Client: The target is a universal stress protein from Mucilaginibacter sp.

Target sequence: MKTYKMLIAVAGGPDAENVALKGLLFGRPIQAEITLISIVKPILDVSDDGATSKEITAELRLTYEKSLQELTEKTFKDYPVKTFVAEGKPYSMILKIANDLAADVIVLGIHCKVEKLQFSTHDDFDELIKECKIPLILVPTIST

Starting minibinder sequence: NDDDYVILAAKLVLPSGDEFYLLFVERDEPDSVEFDLDADGTLTVEIRIGDRVETHELRIPSGRLTVRAR

In silico complex, binder last:
Amino acid sequence: MKTYKMLIAVAGGPDAENVALKGLLFGRPIQAEITLISIVKPILDVSDDGATSKEITAELRLTYEKSLQELTEKTFKDYPVKTFVAEGKPYSMILKIANDLAADVIVLGIHCKVEKLQFSTHDDFDELIKECKIPLILVPTIST
Amino acid sequence: NDDDYVILAAKLVLPSGDEFYLLFVERDEPDSVEFDLDADGTLTVEIRIGDRVETHELRIPSGRLTVRAR
Repeated sequence: MKTYKMLIAVAGGPDAENVALKGLLFGRPIQAEITLISIVKPILDVSDDGATSKEITAELRLTYEKSLQELTEKTFKDYPVKTFVAEGKPYSMILKIANDLAADVIVLGIHCKVEKLQFSTHDDFDELIKECKIPLILVPTIST
Repeated sequence: NDDDYVILAAKLVLPSGDEFYLLFVERDEPDSVEFDLDADGTLTVEIRIGDRVETHELRIPSGRLTVRAR
């Protein structure tokens, strides 16, 4: 039996732990190999802070790396997980990484409220849906 | 929401009450869709589109599975 490969994508913010935990609750009973990623969307508006766009993106990357490390230590305690941060359009990068890893399933958070953070844009979600051949598990991220 | 895809969905509820939405996306309207969950927890989704048959397999944990169209 081949190892079942699960890709979990989380953004920064309060919902990341919930999405990661739900992915673990799903994957642990089936002994999935879990890869946990975050995607940094580069800041492209240079009208006011063009010289700092790369600094802002680099700071976001460091923040996400720290957040993923905390998730591995807290949420995935005693369960092996691979983590990394990538830069690019969130859903396009998730698809690319899933294909590169030969993932069997993708776990995503989906926001019910309008949220202008990483995974909150509905336009990018349609791009994923149109191109994805890998089963998706959606985790509602309603903050209470 | 006019789209170029069809979403096949199932809902899994764990004994803890946690809910998961399992989505399978197709580009063409299927002639038939069959969901089969075996005793080992493998969910098979067989999608027939004309002469083609596409199969998706998803391992799922124990829980209550409800199948619904989109």

Consultant: All structures and effects on binding here are computed rather than measured.

Client: The first step is p.Tyr5Pro+p.Leu23Val+p.Arg59Pro. Binder Tyr5 hydrogen-bonds to target Asp126, while the backbones of binder Leu23 and Arg59 bond to target Leu136 and Tyr4, respectively. True or false: binding changes very little.

Consultant: False; predicted binding deteriorates sharply, and no reliable bound arrangement emerges. Prolines may disrupt the backbone, but no single mutation can be blamed. The starting design remains the current lead.

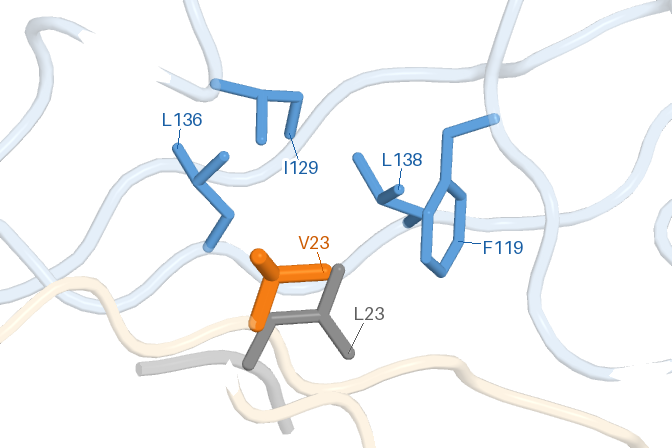
The p.Leu23Val site, with the old side chain gray, the new one orange, and target Phe119, Ile129, Leu136 and Leu138 blue. Only one of the repeated predictions is pictured each time, with dashes for its possible hydrogen bonds; only those that persist from model to model count as bonds in the text.

Client: Binder Phe24, in strand 2, rests against target Pro135. Does p.Phe24Asn retain, exceed or fall short of the current lead's binding?

Consultant: It is predicted to fall far short. Asn24 hydrogen-bonds to the target backbone at Cys132 and Ile134, but the binder shifts and its Leu22 leaves target Phe26. The polar bonds apparently cannot replace the ring's packing.

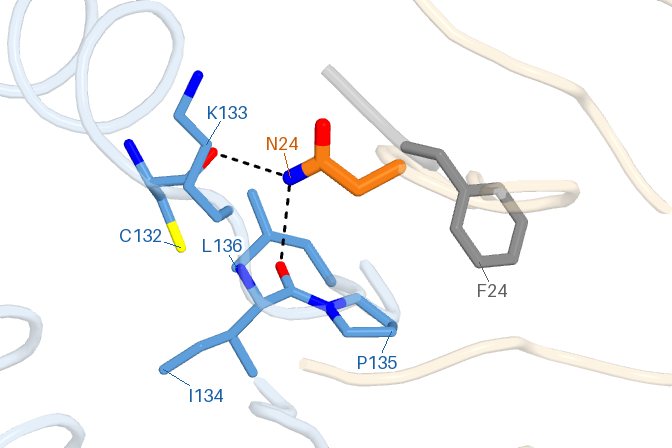
Mutation p.Phe24Asn beside target residues Cys132 through Leu136.

Client: What is the expected outcome of p.Val53Ile? Binder Val53, in strand 5, makes no lasting target contact.

Consultant: Likely improved, so this becomes the current lead. Ile53 makes no lasting contact either, but binder Asp3, Ile7 and Phe20 gain target Lys130, Ile129 and Val139, respectively. The larger side chain may adjust the binder's internal packing.

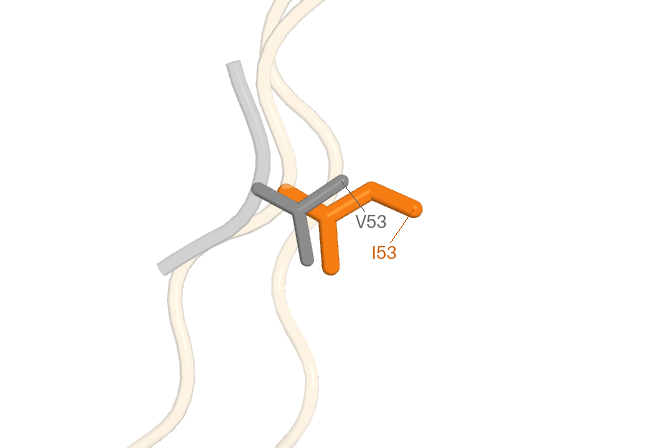
Mutation p.Val53Ile, with no target residue close enough to draw.

Client: Would p.Tyr5Phe+p.Leu14Arg+p.Phe20Gly hurt binding? Binder Tyr5 bonds to target Asp126, Leu14 touches target Leu25, and Phe20 lies against target Lys22, Phe26, Ile137 and Val139.

Consultant: Yes, it's predicted to hurt badly, leaving no convincing complex. Losing a hydroxyl, putting charge beside a leucine and removing a well-packed ring could each contribute.

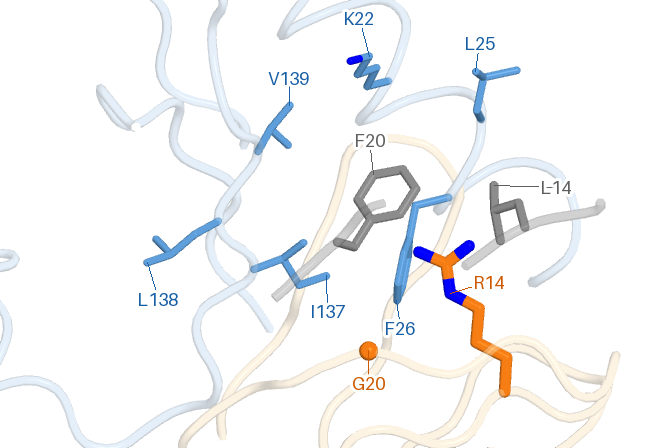
Mutations p.Leu14Arg+p.Phe20Gly overlaid on the earlier pose, near target Lys22, Leu25, Phe26 and Ile137.

Client: Binder Arg59, in strand 5, leans on target Tyr4 and Ile30. True or false: p.Arg59Glu changes binding very little.

Consultant: False; modelled binding deteriorates. Glu59 keeps both neighbours and makes a backbone hydrogen bond to target Tyr4, while binder Ile7 loses target Ile129. A shorter, negative side chain may suit this site less well.

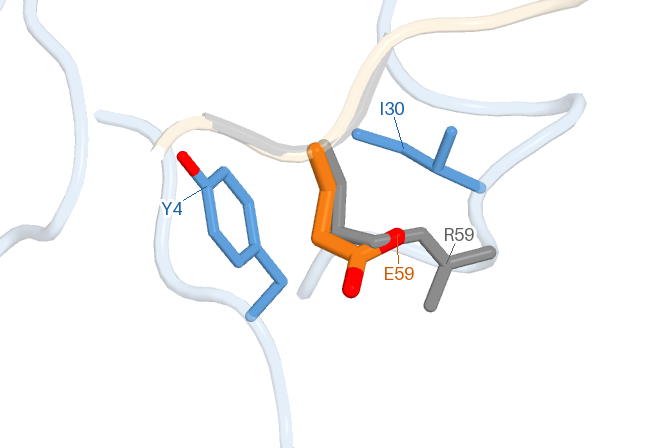
Mutation p.Arg59Glu beside target Tyr4 and Ile30.

Client: Binder loop residue Ile60 touches target Phe26. Does p.Ile60Leu retain, exceed or fall short of the current lead's binding?

Consultant: It falls short in the prediction. Leu60 still meets that ring, and contacts elsewhere are both gained and lost. Isoleucine's branching may fit better.

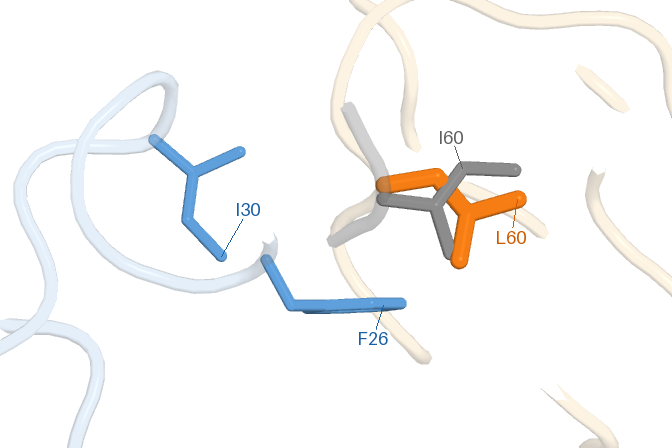
Mutation p.Ile60Leu beside target Phe26 and Ile30.

Client: Give the expected outcome of p.Phe24Tyr+p.Leu58Lys+p.Arg59Tyr. Binder Phe24 and Leu58 share target Pro135, Leu58 also meets target Val105, and Arg59 contacts target Tyr4 and Ile30.

Consultant: Likely severely impaired, with no dependable placement on the target. Lysine's charge in a nonpolar patch is one possible cause, though this step cannot isolate it.

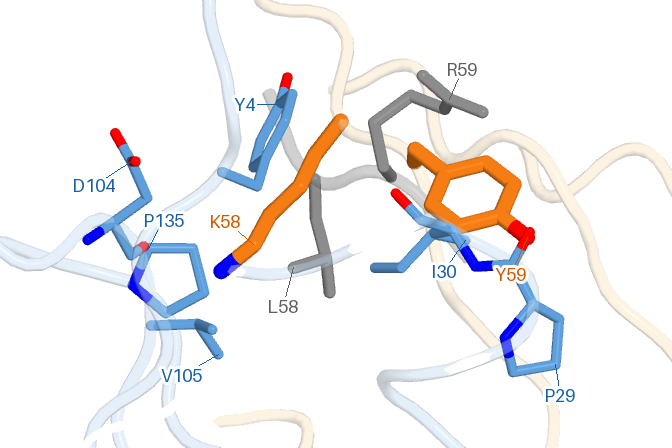
Mutations p.Leu58Lys+p.Arg59Tyr overlaid on the earlier pose, near target Tyr4, Ile30, Val105 and Pro135.

Client: Binder Leu22, in strand 2, sits against target Phe26 and Ile137. Would p.Leu22Tyr hurt?

Consultant: Yes, a large loss is predicted. Tyr22 meets target Pro135 and Ile137 but not Phe26, and binder Leu58 loses target Val105 and Pro135. The ring probably crowds its neighbours.

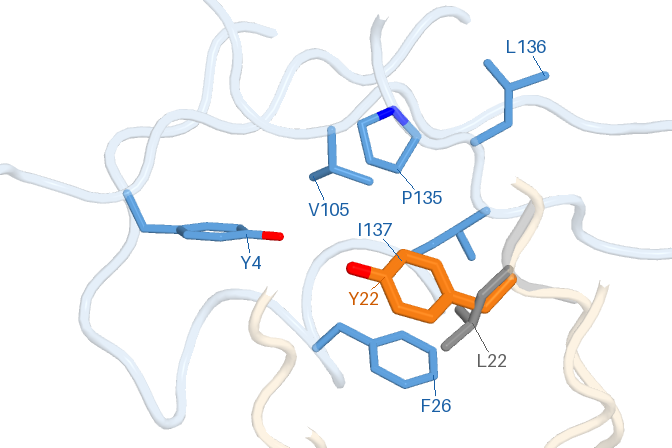
Mutation p.Leu22Tyr among target Phe26, Val105, Pro135 and Ile137.

Client: Binder Phe20, in strand 2, spans the target's helical Lys22 and Phe26 and its strand residues Ile137 and Val139. True or false: p.Phe20Tyr makes little difference.

Consultant: False; predicted binding improves, and Tyr20 joins Ile53 in the current lead. It keeps those contacts and adds a hydrogen bond to the backbone of target Lys22, which plausibly explains the gain. Binder Tyr21 also picks up target Cys112.

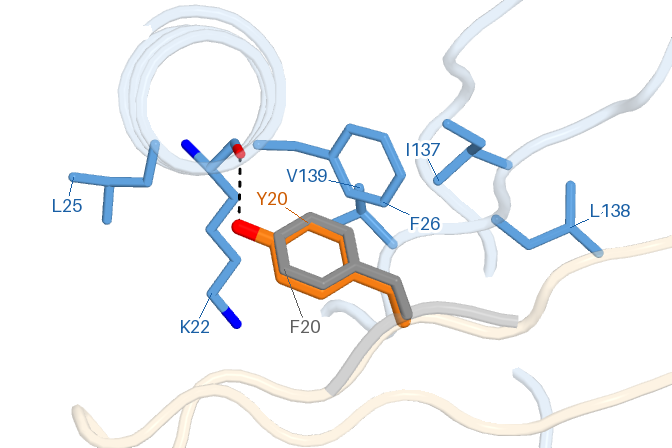
Mutation p.Phe20Tyr among target Lys22, Phe26, Ile137 and Val139.

Client: Binder Tyr21 touches target Cys112 and Pro140, Arg59 meets target Tyr4 and Ile30, and Ile60 meets target Phe26. Does p.Tyr21Phe+p.Arg59Lys+p.Ile60Met match, exceed or trail the current lead?

Consultant: It is computed to trail far behind. Lys59 and Met60 keep the old contacts, Phe21 moves to target Leu117 and Phe119, and binder Leu14, Leu22 and Leu58 lose some packing. Together, these conservative mutations seem to loosen the fit.

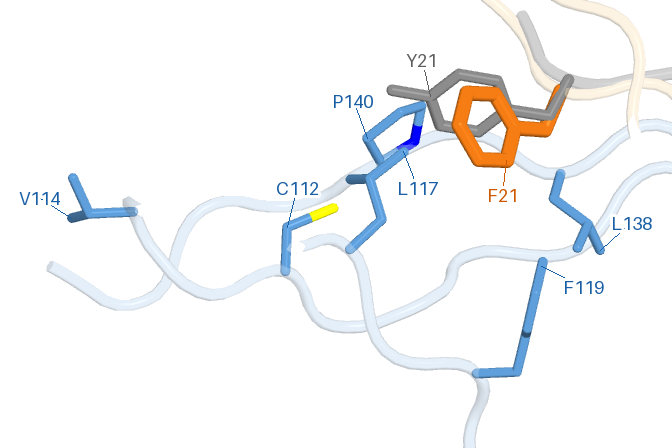
Mutation p.Tyr21Phe among target Cys112, Leu117, Phe119 and Pro140.

Client: What is expected of p.Arg59Pro alone? Binder Arg59 hydrogen-bonds through its backbone to target Tyr4.

Consultant: Likely greatly impaired binding, with no credible docking. Proline lacks a backbone NH and fits strands poorly, so this mutation may have been enough to cause the first step's loss.

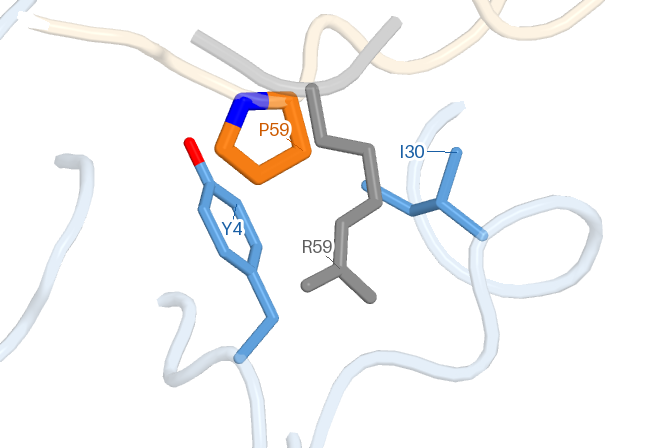
Mutation p.Arg59Pro overlaid on the earlier pose, beside target Tyr4 and Ile30.

Client: Binder Asp18, in strand 2, only grazes target Lys22 and Leu25. Would p.Asp18Glu hurt?

Consultant: Yes, it's predicted to hurt greatly, and no trustworthy complex results. Asp18 forms a salt bridge with target Lys22 in the starting design, but its faint contacts in the current lead don't explain this loss.

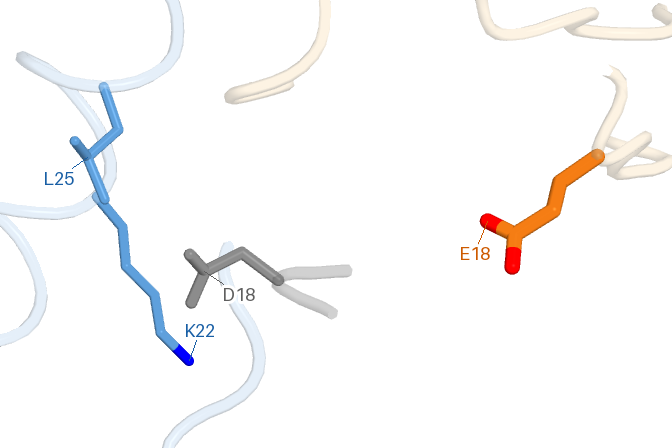
Mutation p.Asp18Glu overlaid on the earlier pose, beside target Lys22 and Leu25.

Client: Besides touching target Cys112 and Pro140, binder Tyr21 pairs its backbone with target Leu138. True or false: p.Tyr21Arg changes binding very little.

Consultant: False; computed binding deteriorates steeply, leaving the binder's position uncertain. A flexible, charged side chain probably substitutes poorly for a ring on this largely nonpolar surface.

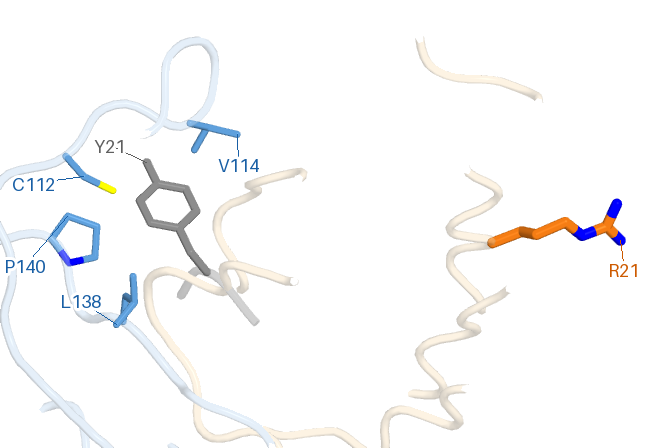
Mutation p.Tyr21Arg overlaid on the earlier pose, near target Cys112, Val114, Leu138 and Pro140.

Client: Binder Leu58, in strand 5, nestles among target Tyr4, Val105 and Pro135. Does p.Leu58Tyr retain, exceed or fall short of the current lead's binding?

Consultant: It is expected to fall short. Of those partners, Tyr58 keeps only Pro135, suggesting that the ring is too bulky to sit as leucine does.

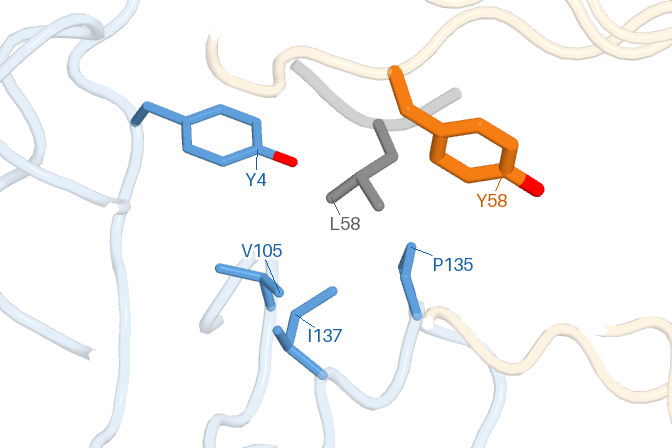
Mutation p.Leu58Tyr among target Tyr4, Val105, Pro135 and Ile137.

Client: Report the expected outcome of p.Glu57Ile. Binder Glu57, also in strand 5, just brushes target Tyr4 and Pro135.

Consultant: Likely impaired. Ile57 stays equally peripheral, so its nonpolar side chain adds no packing, and binder Tyr21 loses target Cys112. The contacts give no clear cause.

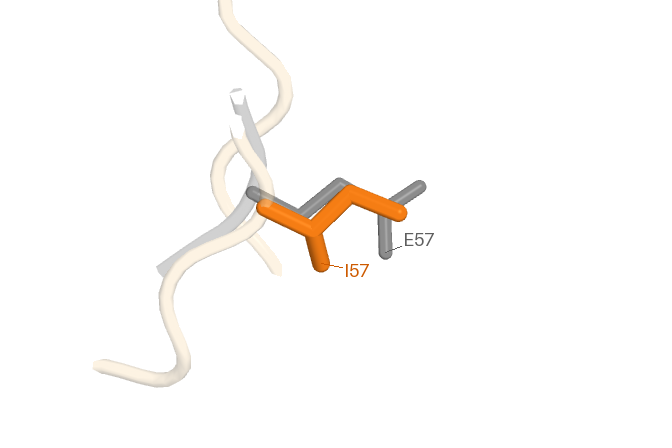
Mutation p.Glu57Ile, with no target residue near enough to show.

Client: Would p.Tyr21Met hurt? It replaces the binder ring lying against target Cys112 and Pro140.

Consultant: Yes, it's predicted to hurt a lot. Met21 keeps the backbone pairing but lies against target Leu117 and Leu138 instead, and binder Arg59 loses its bond to target Tyr4. Being nonpolar seems insufficient here; tyrosine's shape and hydroxyl may both matter.

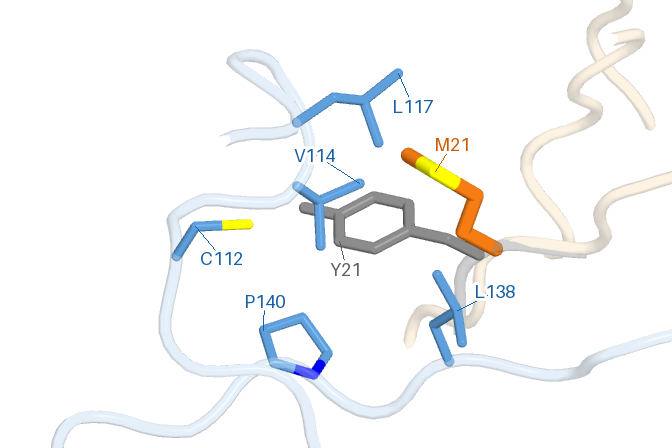
Mutation p.Tyr21Met among target Cys112, Leu117, Leu138 and Pro140.

Client: Binder loop residue Asp4 has no persistent target contact. True or false: p.Asp4Gly changes binding very little.

Consultant: False; predicted binding deteriorates sharply. Gly4 has none either, yet binder Leu14 and Tyr21 lose target Leu25 and Cys112, respectively. Glycine may loosen the loop, but local contacts don't explain the result.

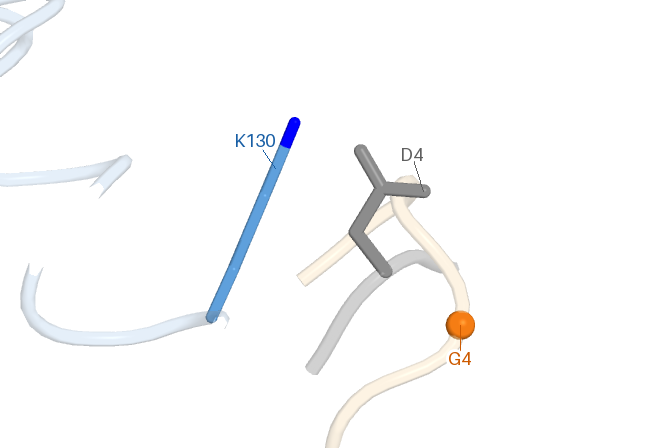
Mutation p.Asp4Gly near target Lys130.

Client: Binder loop residues Arg27 and Arg68, and Gly41 in strand 4, have no stable target partners in the current lead. Does p.Arg27Gln+p.Gly41Asn+p.Arg68Leu retain, exceed or fall short of its binding?

Consultant: It exceeds it in the prediction, and all three mutations carry forward. Gln27 hydrogen-bonds to the backbone of target Lys130, as Arg27 does in the starting design, while Asn41 and Leu68 find no lasting partner. That bond may help, but the contributions cannot be separated.

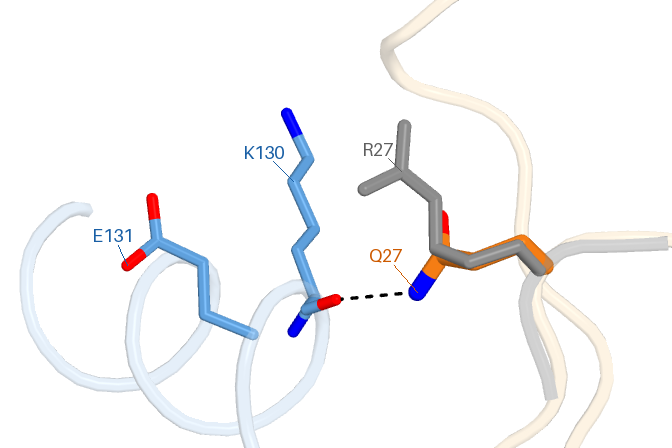
Mutation p.Arg27Gln beside target Lys130 and Glu131.

Client: What is expected of p.Leu23Val alone? Binder Leu23, in strand 2, touches target Val114, Phe119 and Leu138 and pairs its backbone with target Leu136.

Consultant: Likely comparable binding, so the current lead keeps Leu23. Val23 preserves the pairing and contacts target Leu136 and Leu138. Valine's preference for strands may offset its shorter reach.

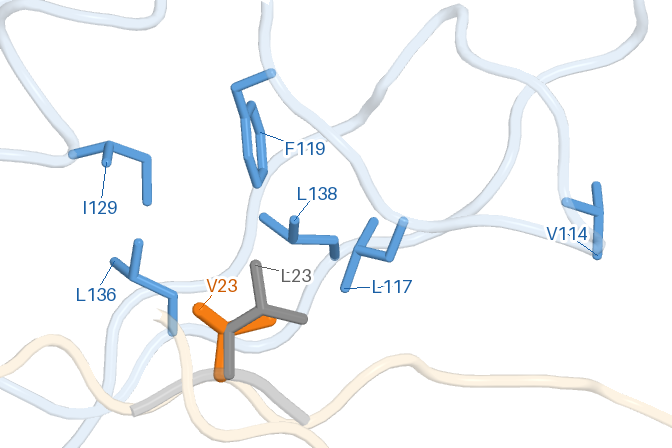
Mutation p.Leu23Val among target Val114, Phe119, Leu136 and Leu138.

Client: Which design is best overall?

Consultant: The one carrying p.Phe20Tyr+p.Arg27Gln+p.Gly41Asn+p.Val53Ile+p.Arg68Leu. Its predicted binding is far better than the starting design's, and its interface is modelled with confidence.

Final sequence: NDDDYVILAAKLVLPSGDEYYLLFVEQDEPDSVEFDLDADNTLTVEIRIGDRIETHELRIPSGRLTVLAR

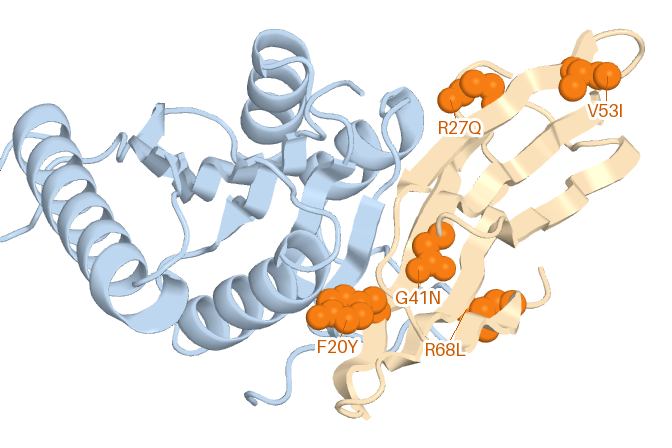
The final complex, with the target pale blue, the binder pale orange and side chains that differ from the start as orange spheres.

Client: What does this target want from a binder?

Consultant: The predictions favor a binder strand whose backbone, at positions 21 and 23, pairs with target Leu138 and Leu136, flanked by closely fitted, mostly nonpolar side chains. Along that strand they favor Tyr20 for both packing and a hydrogen bond, tyrosine at 21, leucine at 22 against target Phe26 and Ile137, leucine or valine at 23, and Phe24 against target Pro135.

Alongside, they favor binder Leu58 against target Val105 and Pro135, Arg59 at target Tyr4 and Ile30, and Ile60 on target Phe26. Binder Tyr5 and Gln27 supply hydrogen bonds to the target helix at Asp126 and Lys130, though neither is changed in isolation, and binder Ile53 appears to help indirectly.

In the binder, the predictions argue against proline or glutamate at 59, bulky rings at 22 or 58, and giving up the rings at 21 or 24. They also favor keeping Asp4, Asp18 and Glu57, even though these make little or no contact with the target.